# A helical minibinder against Sphingomonas FlgN

The target was the flagellar protein FlgN from Sphingomonas. The site was a largely helical surface, with a hydrophobic stretch bordered by charged side chains and short loops. The binder, 66 residues long, lay against it with two helices.

Target sequence: MSEMVLDRLIASQESLIAALDGDEAEAIEQALTGFAEAIGGLKGVAGWRDAPSVVTRVTHALQLAEAARIRTVYLADRPRRQIERLTAAGSGRVAAGLAYGRNGMMRA

Starting binder sequence: MSPSERRFIRRLRASARVFLEMISLFAAYLRARRSGSDEEAPLAARIRRTNRRFRRLYRELERLLA

Predicted starting complex, target first:
């Protein structure tokens, strides 16, 4: 029982890490839904001190959270300094609504 | 459930919620960065604060697992 709950949490974390690599807010938000549901299951986890298999899974889940944390901080701390003034100069890389995505929000 | 187990689960759930908050903030940060919103910097600061909270909880959980 506790192992199944933790395996679901771990799977949701793996999906989240993959979404972080994709750099798309929508995908990250979708993965967060699964993670939020998996958190609800943690209420039922018991007996961790007497169950090496539960301890192992908790440790793994914490390691995955740490990996995601490090990546998130890195990506959020990444400065735009080197690109601040560059897009005006060069390029027609993307101008009007061809920007990322169907961002539907008309870039506004 | 023993008091020790109850404390551990409560802290594990707390750490998971802080992690959820941090990633939610990151998604909002990406949206702000893409739209050029002035919320980008405040969101980054909130991510750093949430990161510090998570690290404290993580260390405590590691000690409880030892």
């Amino acid at each position: 029982m506790s192992e199944m709950v933790l395996d679901r949490l771990i799977a949701s974390q793996e999906s989240l890490i993959a979404a972080l690599d994709g750099d798309e807010a929508e995908a990250i938000e979708q993965a967060l839904t699964g993670f939020a549901e998996a958190i609800g299951g943690l209420k039922g986890v018991a007996g961790w001190r007497d169950a090496p298999s539960v301890v192992t899974r908790v440790t793994h889940a914490l390691q995955l959270a740490e990996a995601a944390r490090i990546r998130t901080v890195y990506l959020a701390d990444r400065p735009r300094r080197q690109i601040e003034r560059l897009t005006a100069a060069g390029s027609g890389r993307v101008a009007a609504g061809l920007a990322y995505g169907r961002n539907g929000m008309m870039r506004a | 459930m023993s008091p020790s187990e109850r404390r551990f689960i409560r802290r594990l759930r707390a750490s998971a919620r802080v992690f959820l908050e941090m990633i939610s903030l990151f998604a909002a940060y990406l949206r702000a960065r893409r739209s050029g919103s002035d919320e980008e910097a405040p969101l980054a600061a909130r991510i750093r604060r949430t990161n510090r909270r998570f690290r404290r909880l993580y260390r405590e959980l590691e000690r409880l697992l030892a």

All structures and binding outcomes here came from computation, and none was measured. Each variant was built on the current lead, initially the starting design, and compared with it.

## The central contacts and their surroundings

Ile23Val shortened a binder side chain that rested against target Leu16, Leu32 and Thr72. Binding was predicted to be about the same, and the mutation was not kept. Valine lost Thr72 but still reached both leucines, which probably preserved the useful hydrophobic packing.

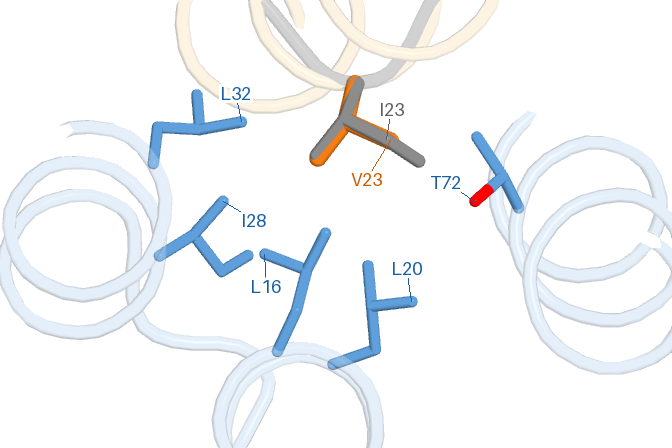
Ile23Val near target Leu16, Leu32 and Thr72, with the old side chain gray, the new one orange and target residues blue. These views use one predicted model apiece and draw its polar contacts as dashes; the description keeps to bonds found in a majority of the models.

Arg17Tyr/Ile23Arg/Leu65Phe changed the same isoleucine along with binder Arg17, which grazed target Ile39, and Leu65, which lay against target Trp48 and Val58. The combination was predicted to impair binding severely and was dropped. No reliable pose emerged, so new contacts could not be read. Burying a charge among leucines was a plausible cause, although arginine was not tested alone.

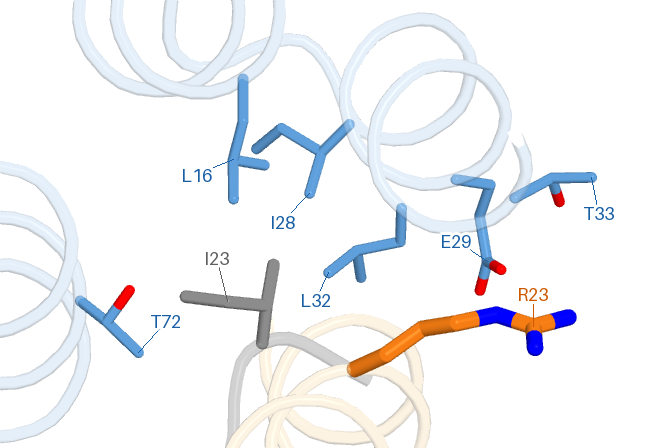
Ile23Arg near target Leu16, Ile28, Leu32 and Thr72.

Glu21Asp shortened an acidic binder residue that had no consistent contact with FlgN. Predicted binding hardly moved, and the current lead stayed. Aspartate also remained clear of the target, as suited a position outside the interface.

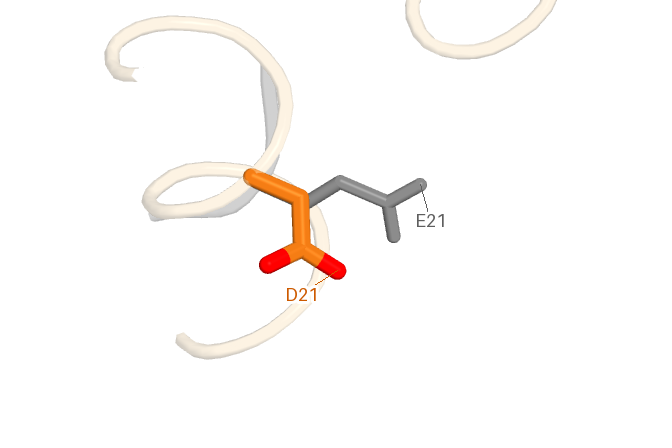
Glu21Asp, with no target residue close enough to be drawn.

Glu40Pro replaced a glutamate in the binder's second helix that only brushed target Arg80. The variant was predicted to bind about as well and was set aside. Proline made no lasting contact. It often disrupts helices, but a position near the start of one may have accommodated it.

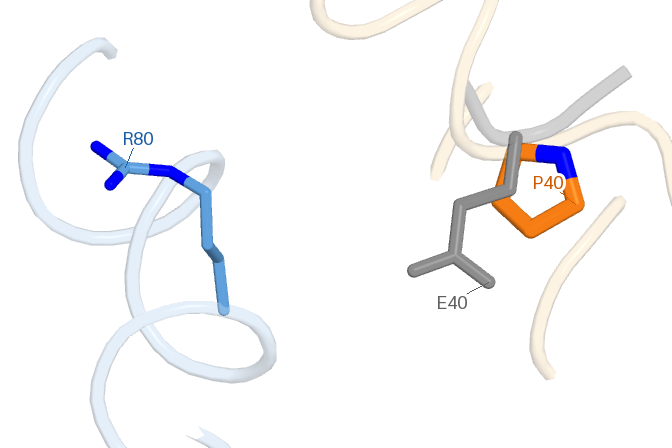
Glu40Pro beside target Arg80.

Ala16Asp/Arg31Tyr/Arg34Val altered binder Ala16, which touched target Ile39; Arg31, which touched target Ala25 and formed a salt bridge with Glu29; and Arg34, which stood clear. Together they were predicted to impair binding greatly and were discarded. Aspartate sat against target Phe35 and Ile39, tyrosine traded the salt bridge for a hydrogen bond and packing with Glu29, and valine touched nothing consistently. Either a carboxylate in hydrophobic surroundings or the lost charge pair could have been costly.

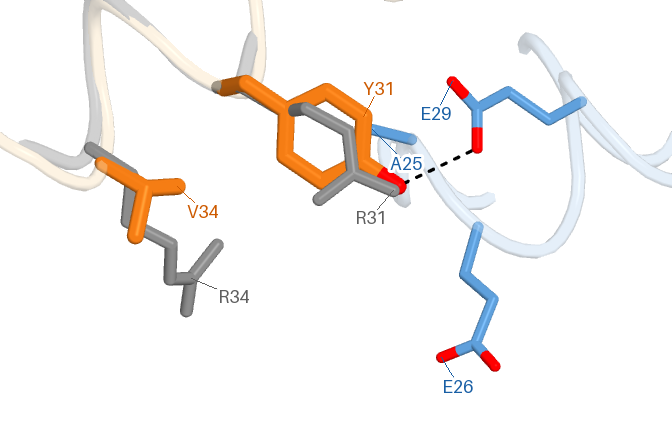
Arg31Tyr and Arg34Val near target Ala25, Glu26 and Glu29, with the old binder laid onto the new pose.

## Packing along the two helices

Leu61His changed a binder leucine that leaned on target Leu62. This was predicted to impair binding, so leucine stayed. Histidine still touched Leu62, but its polar ring was probably a poorer partner for an aliphatic side chain. Elsewhere, hydrogen bonds from binder Ser4 to target Arg49 and from binder Glu5 to the backbone of target Gly47 disappeared.

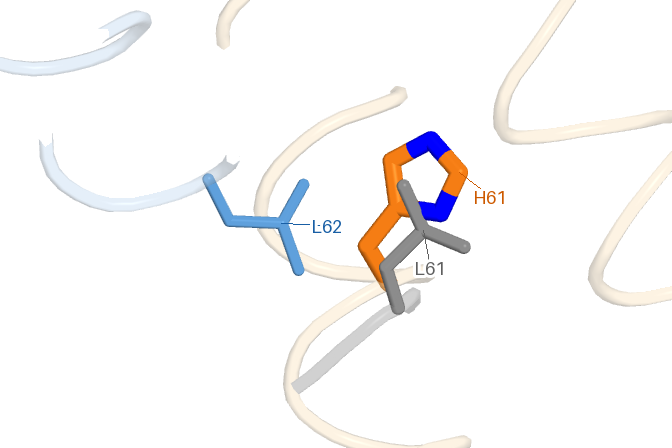
Leu61His beside target Leu62.

Arg48Leu removed a binder charge that only just reached target Asp77. The prediction showed no appreciable change in binding, and arginine was retained. Leucine settled against Asp77, but a hydrophobic group presumably had little to gain beside a carboxylate.

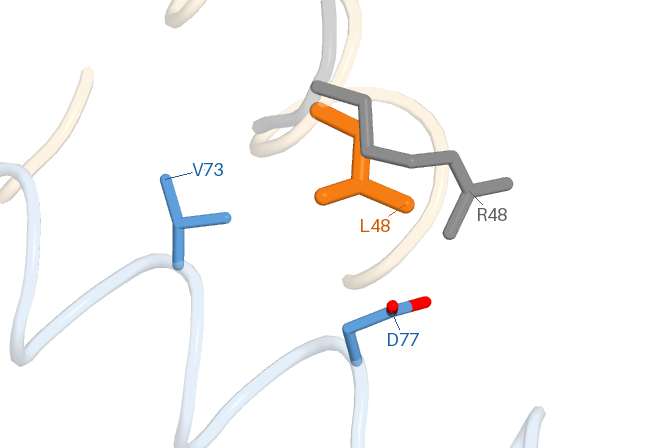
Arg48Leu near target Val73 and Asp77.

Ala27Gly took away the binder methyl group that touched target Glu29. The loss was predicted to impair binding, and the variant was rejected. Glycine made no stable contact, and the hydrogen bonds from binder Ser4 and Glu5 again vanished. Besides leaving a gap, glycine may have loosened the helix that carried most of the interface.

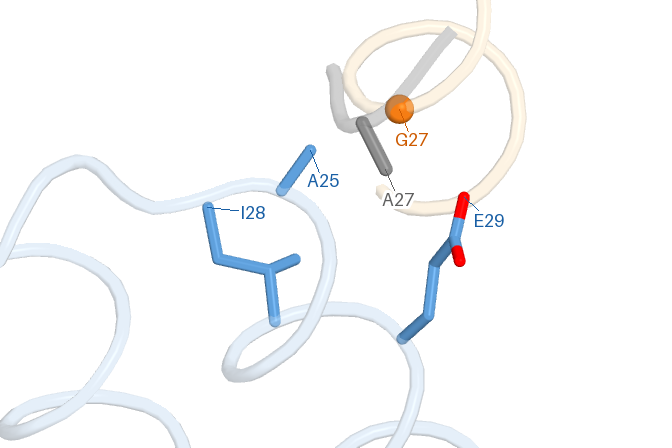
Ala27Gly near target Ala25, Ile28 and Glu29.

Phe8Leu/Phe26Trp/Ser35Glu involved two binder aromatics and a serine away from the target. Phe8 had contacted target Trp48 and Val58, while Phe26 nestled among target Leu20, Ile28, Thr72, Leu75 and Ala76. The set was predicted to impair binding sharply and was abandoned. Leu8 only skimmed Trp48, Trp26 lost Ile28, and Glu35 made no regular contact. The larger indole may have fitted its pocket poorly, but this variant could not separate the mutations.

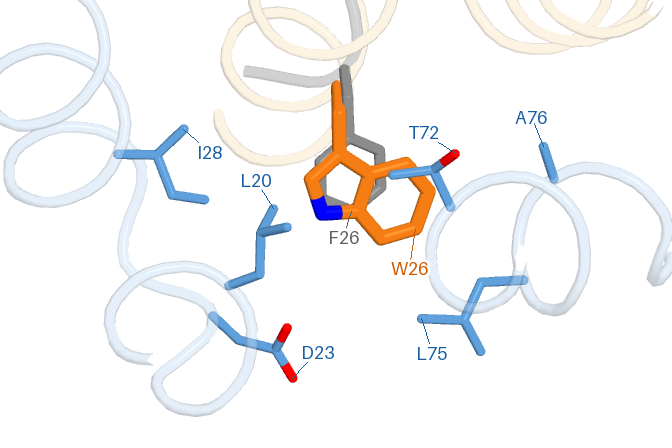
Phe26Trp among target Leu20, Asp23, Ile28, Thr72, Leu75 and Ala76.

## The Trp48 region and the Phe35 patch

Ser4Glu/Ile9Arg replaced binder Ser4, hydrogen-bonded to target Arg49, and Ile9, which rested on target Val45. The pair was predicted to improve binding and became the current lead. Glu4 formed a salt bridge with Arg49, while Arg9 lay along target Lys43 and hydrogen-bonded to its backbone. Long polar side chains seemed to suit this edge of the site, though neither could be credited individually.

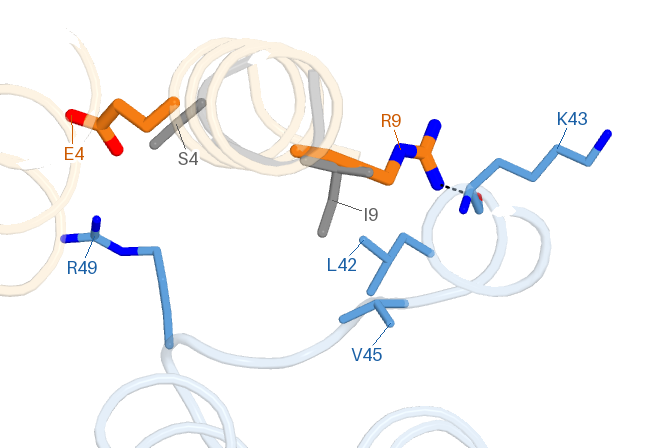
Ser4Glu and Ile9Arg near target Leu42, Lys43, Val45 and Arg49.

Glu4Asn/Arg9Phe/Leu65Phe changed the binder's new partners for target Arg49 and Lys43, plus the leucine against target Trp48 and Val58. These mutations were predicted to impair binding and were not adopted. Asn4 scarcely reached Arg49, and Phe9 moved onto target Val45 and Trp48. Phe65 added contacts with target Val55 and Thr59 and a backbone hydrogen bond to Arg49. The extra packing apparently failed to offset the lost polar interactions, or brought strain of its own.

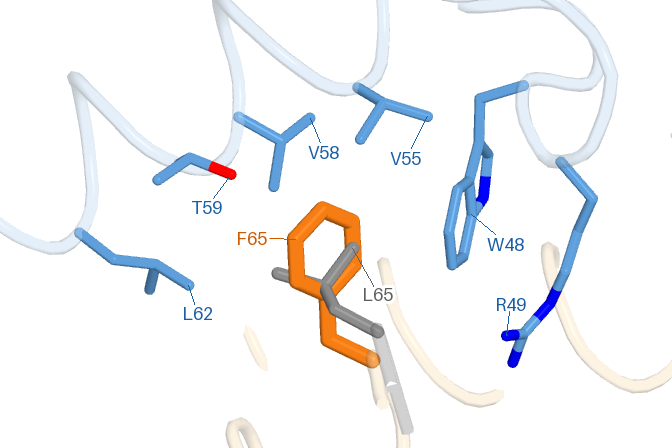
Leu65Phe among target Trp48, Arg49, Val55, Val58, Thr59 and Leu62.

Leu20Tyr/Leu25Phe/Ser35Arg enlarged binder Leu20, which covered target Leu32, Phe35, Ala36 and Ile39, and changed two residues with no persistent target contact. The variant was predicted to improve binding, and all three mutations entered the current lead. Tyr20 met the same target residues, while Phe25 and Arg35 remained off the interface. A ring might have covered the hydrophobic patch more fully, but the contacts did not reveal which mutation mattered.

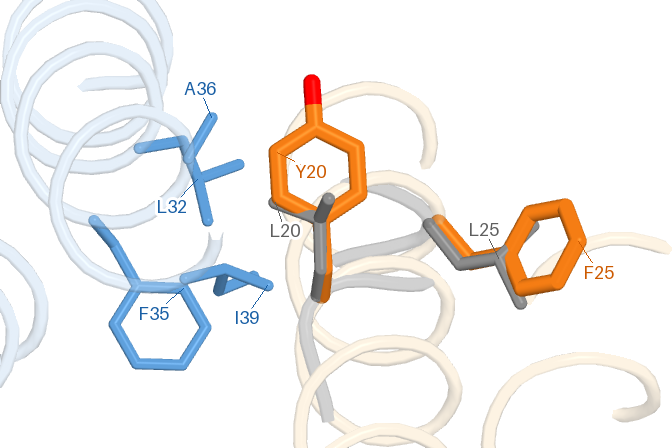
Leu20Tyr and Leu25Phe, shown with target Leu32, Phe35, Ala36 and Ile39.

Phe8Leu, now alone, removed the binder ring from target Trp48 and Val58. Binding was predicted to stay much the same, so phenylalanine remained. Leu8 shifted to target Arg49, while binder Arg9 and Leu12 picked up Trp48, perhaps compensating. This cast more suspicion on Phe26Trp in the earlier combination, although the background had since changed.

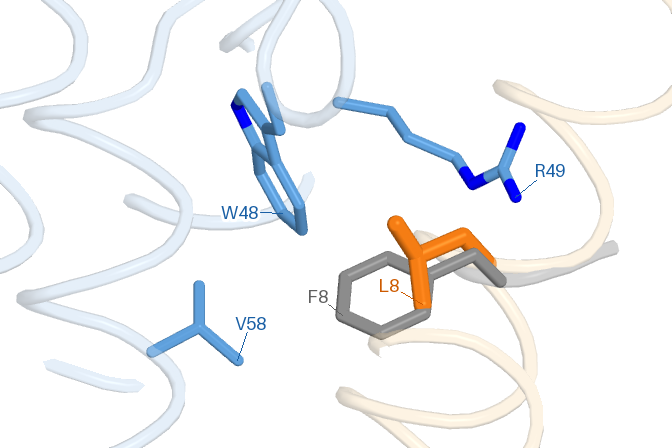
Phe8Leu near target Trp48, Arg49 and Val58.

Leu64Tyr enlarged a binder residue that made only glancing contact with target Trp48. It had essentially no predicted effect on binding and was not carried forward. Tyrosine did lie against Trp48, but a contact at the binder's tip may have been too exposed to add much.

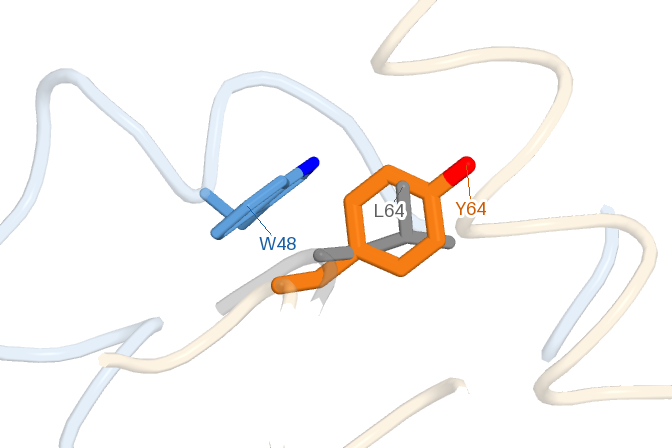
Leu64Tyr beside target Trp48.

## The surface around Arg69

Phe19Leu reduced a central binder side chain that sat among target Leu16, Phe35, Ala65 and Ala68. The mutation was predicted to improve binding and joined the current lead. Leucine kept Phe35 and Ala65, gave up Leu16 and Ala68, and reached target Arg69. Nearby, binder Ile23 exchanged target Thr72 for target Leu20. A smaller, more flexible side chain may have let the helices settle together more comfortably.

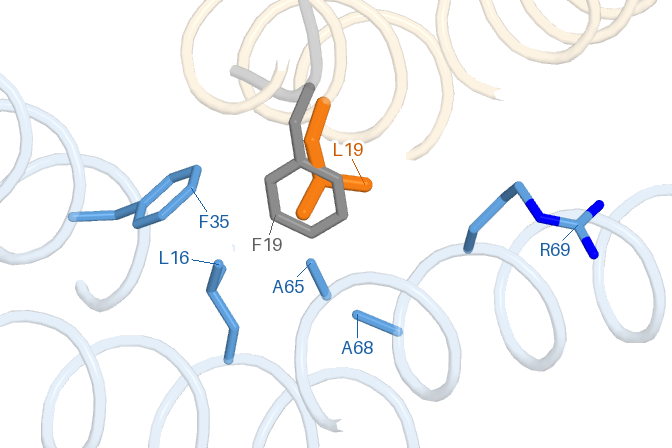
Phe19Leu among target Leu16, Phe35, Ala65, Ala68 and Arg69.

Arg34Gln/Arg55Asn replaced two binder arginines: Arg34 stood clear of FlgN, while Arg55 pressed against the like charge of target Arg69. Predicted binding was about level, and the current lead was unchanged. Gln34 stayed off the target, and Asn55 hydrogen-bonded to Arg69. Any relief of repulsion may have been offset by the loss of a salt bridge between binder Arg33 and target Asp23.

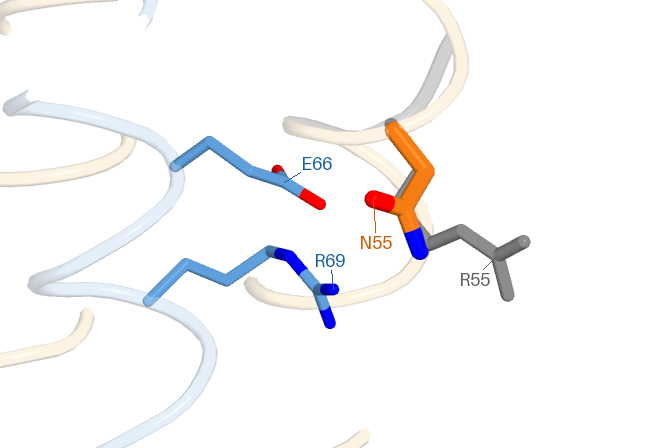
Arg55Asn near target Glu66 and Arg69.

## What FlgN asks of a binder

The best design carried Ser4Glu/Ile9Arg/Phe19Leu/Leu20Tyr/Leu25Phe/Ser35Arg. It was predicted to bind far better than the starting design, with a confidently modelled interface.

Final binder sequence: MSPEERRFRRRLRASARVLYEMISFFAAYLRARRRGSDEEAPLAARIRRTNRRFRRLYRELERLLA

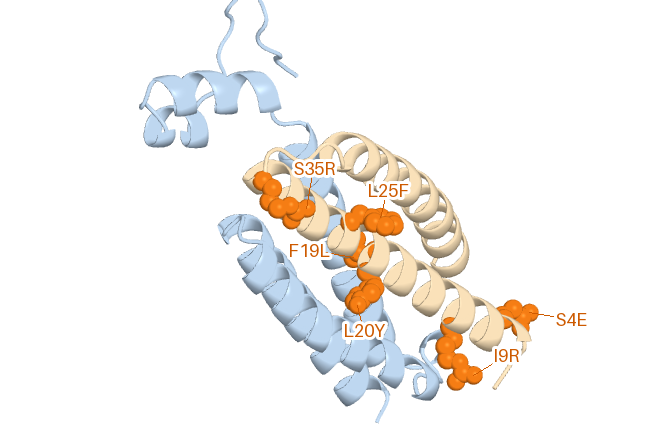
The final complex, with the target pale blue, the binder pale orange and side chains that differ from the start as orange spheres.

The predictions favored a hydrophobic first helix with carefully sized side chains. Binder position 19 preferred leucine to phenylalanine against target Phe35 and Ala65, while position 20 accommodated tyrosine over target Leu32, Phe35 and Ala36. Position 23 accepted isoleucine or valine, and Phe26 filled the pocket between target Leu20, Ile28 and Leu75. Alanine suited position 27, and leucine suited position 61 against target Leu62.

At the edges, the favored design used polar partners: binder Arg9 to the backbone of target Lys43, Arg31 to target Glu26 and Glu29, Arg33 to target Asp23, and Asn51 to target Arg69. Glu4 arrived with a predicted gain, but its salt bridge did not persist in the final model.

The predictions argued against glycine at binder position 27 and histidine at 61. Less certainly, because these came in combinations, they discouraged charges at 16 and 23, tryptophan at 26, and giving up Arg9 or Arg31. Added contacts at binder positions 48 and 64 brought no predicted benefit.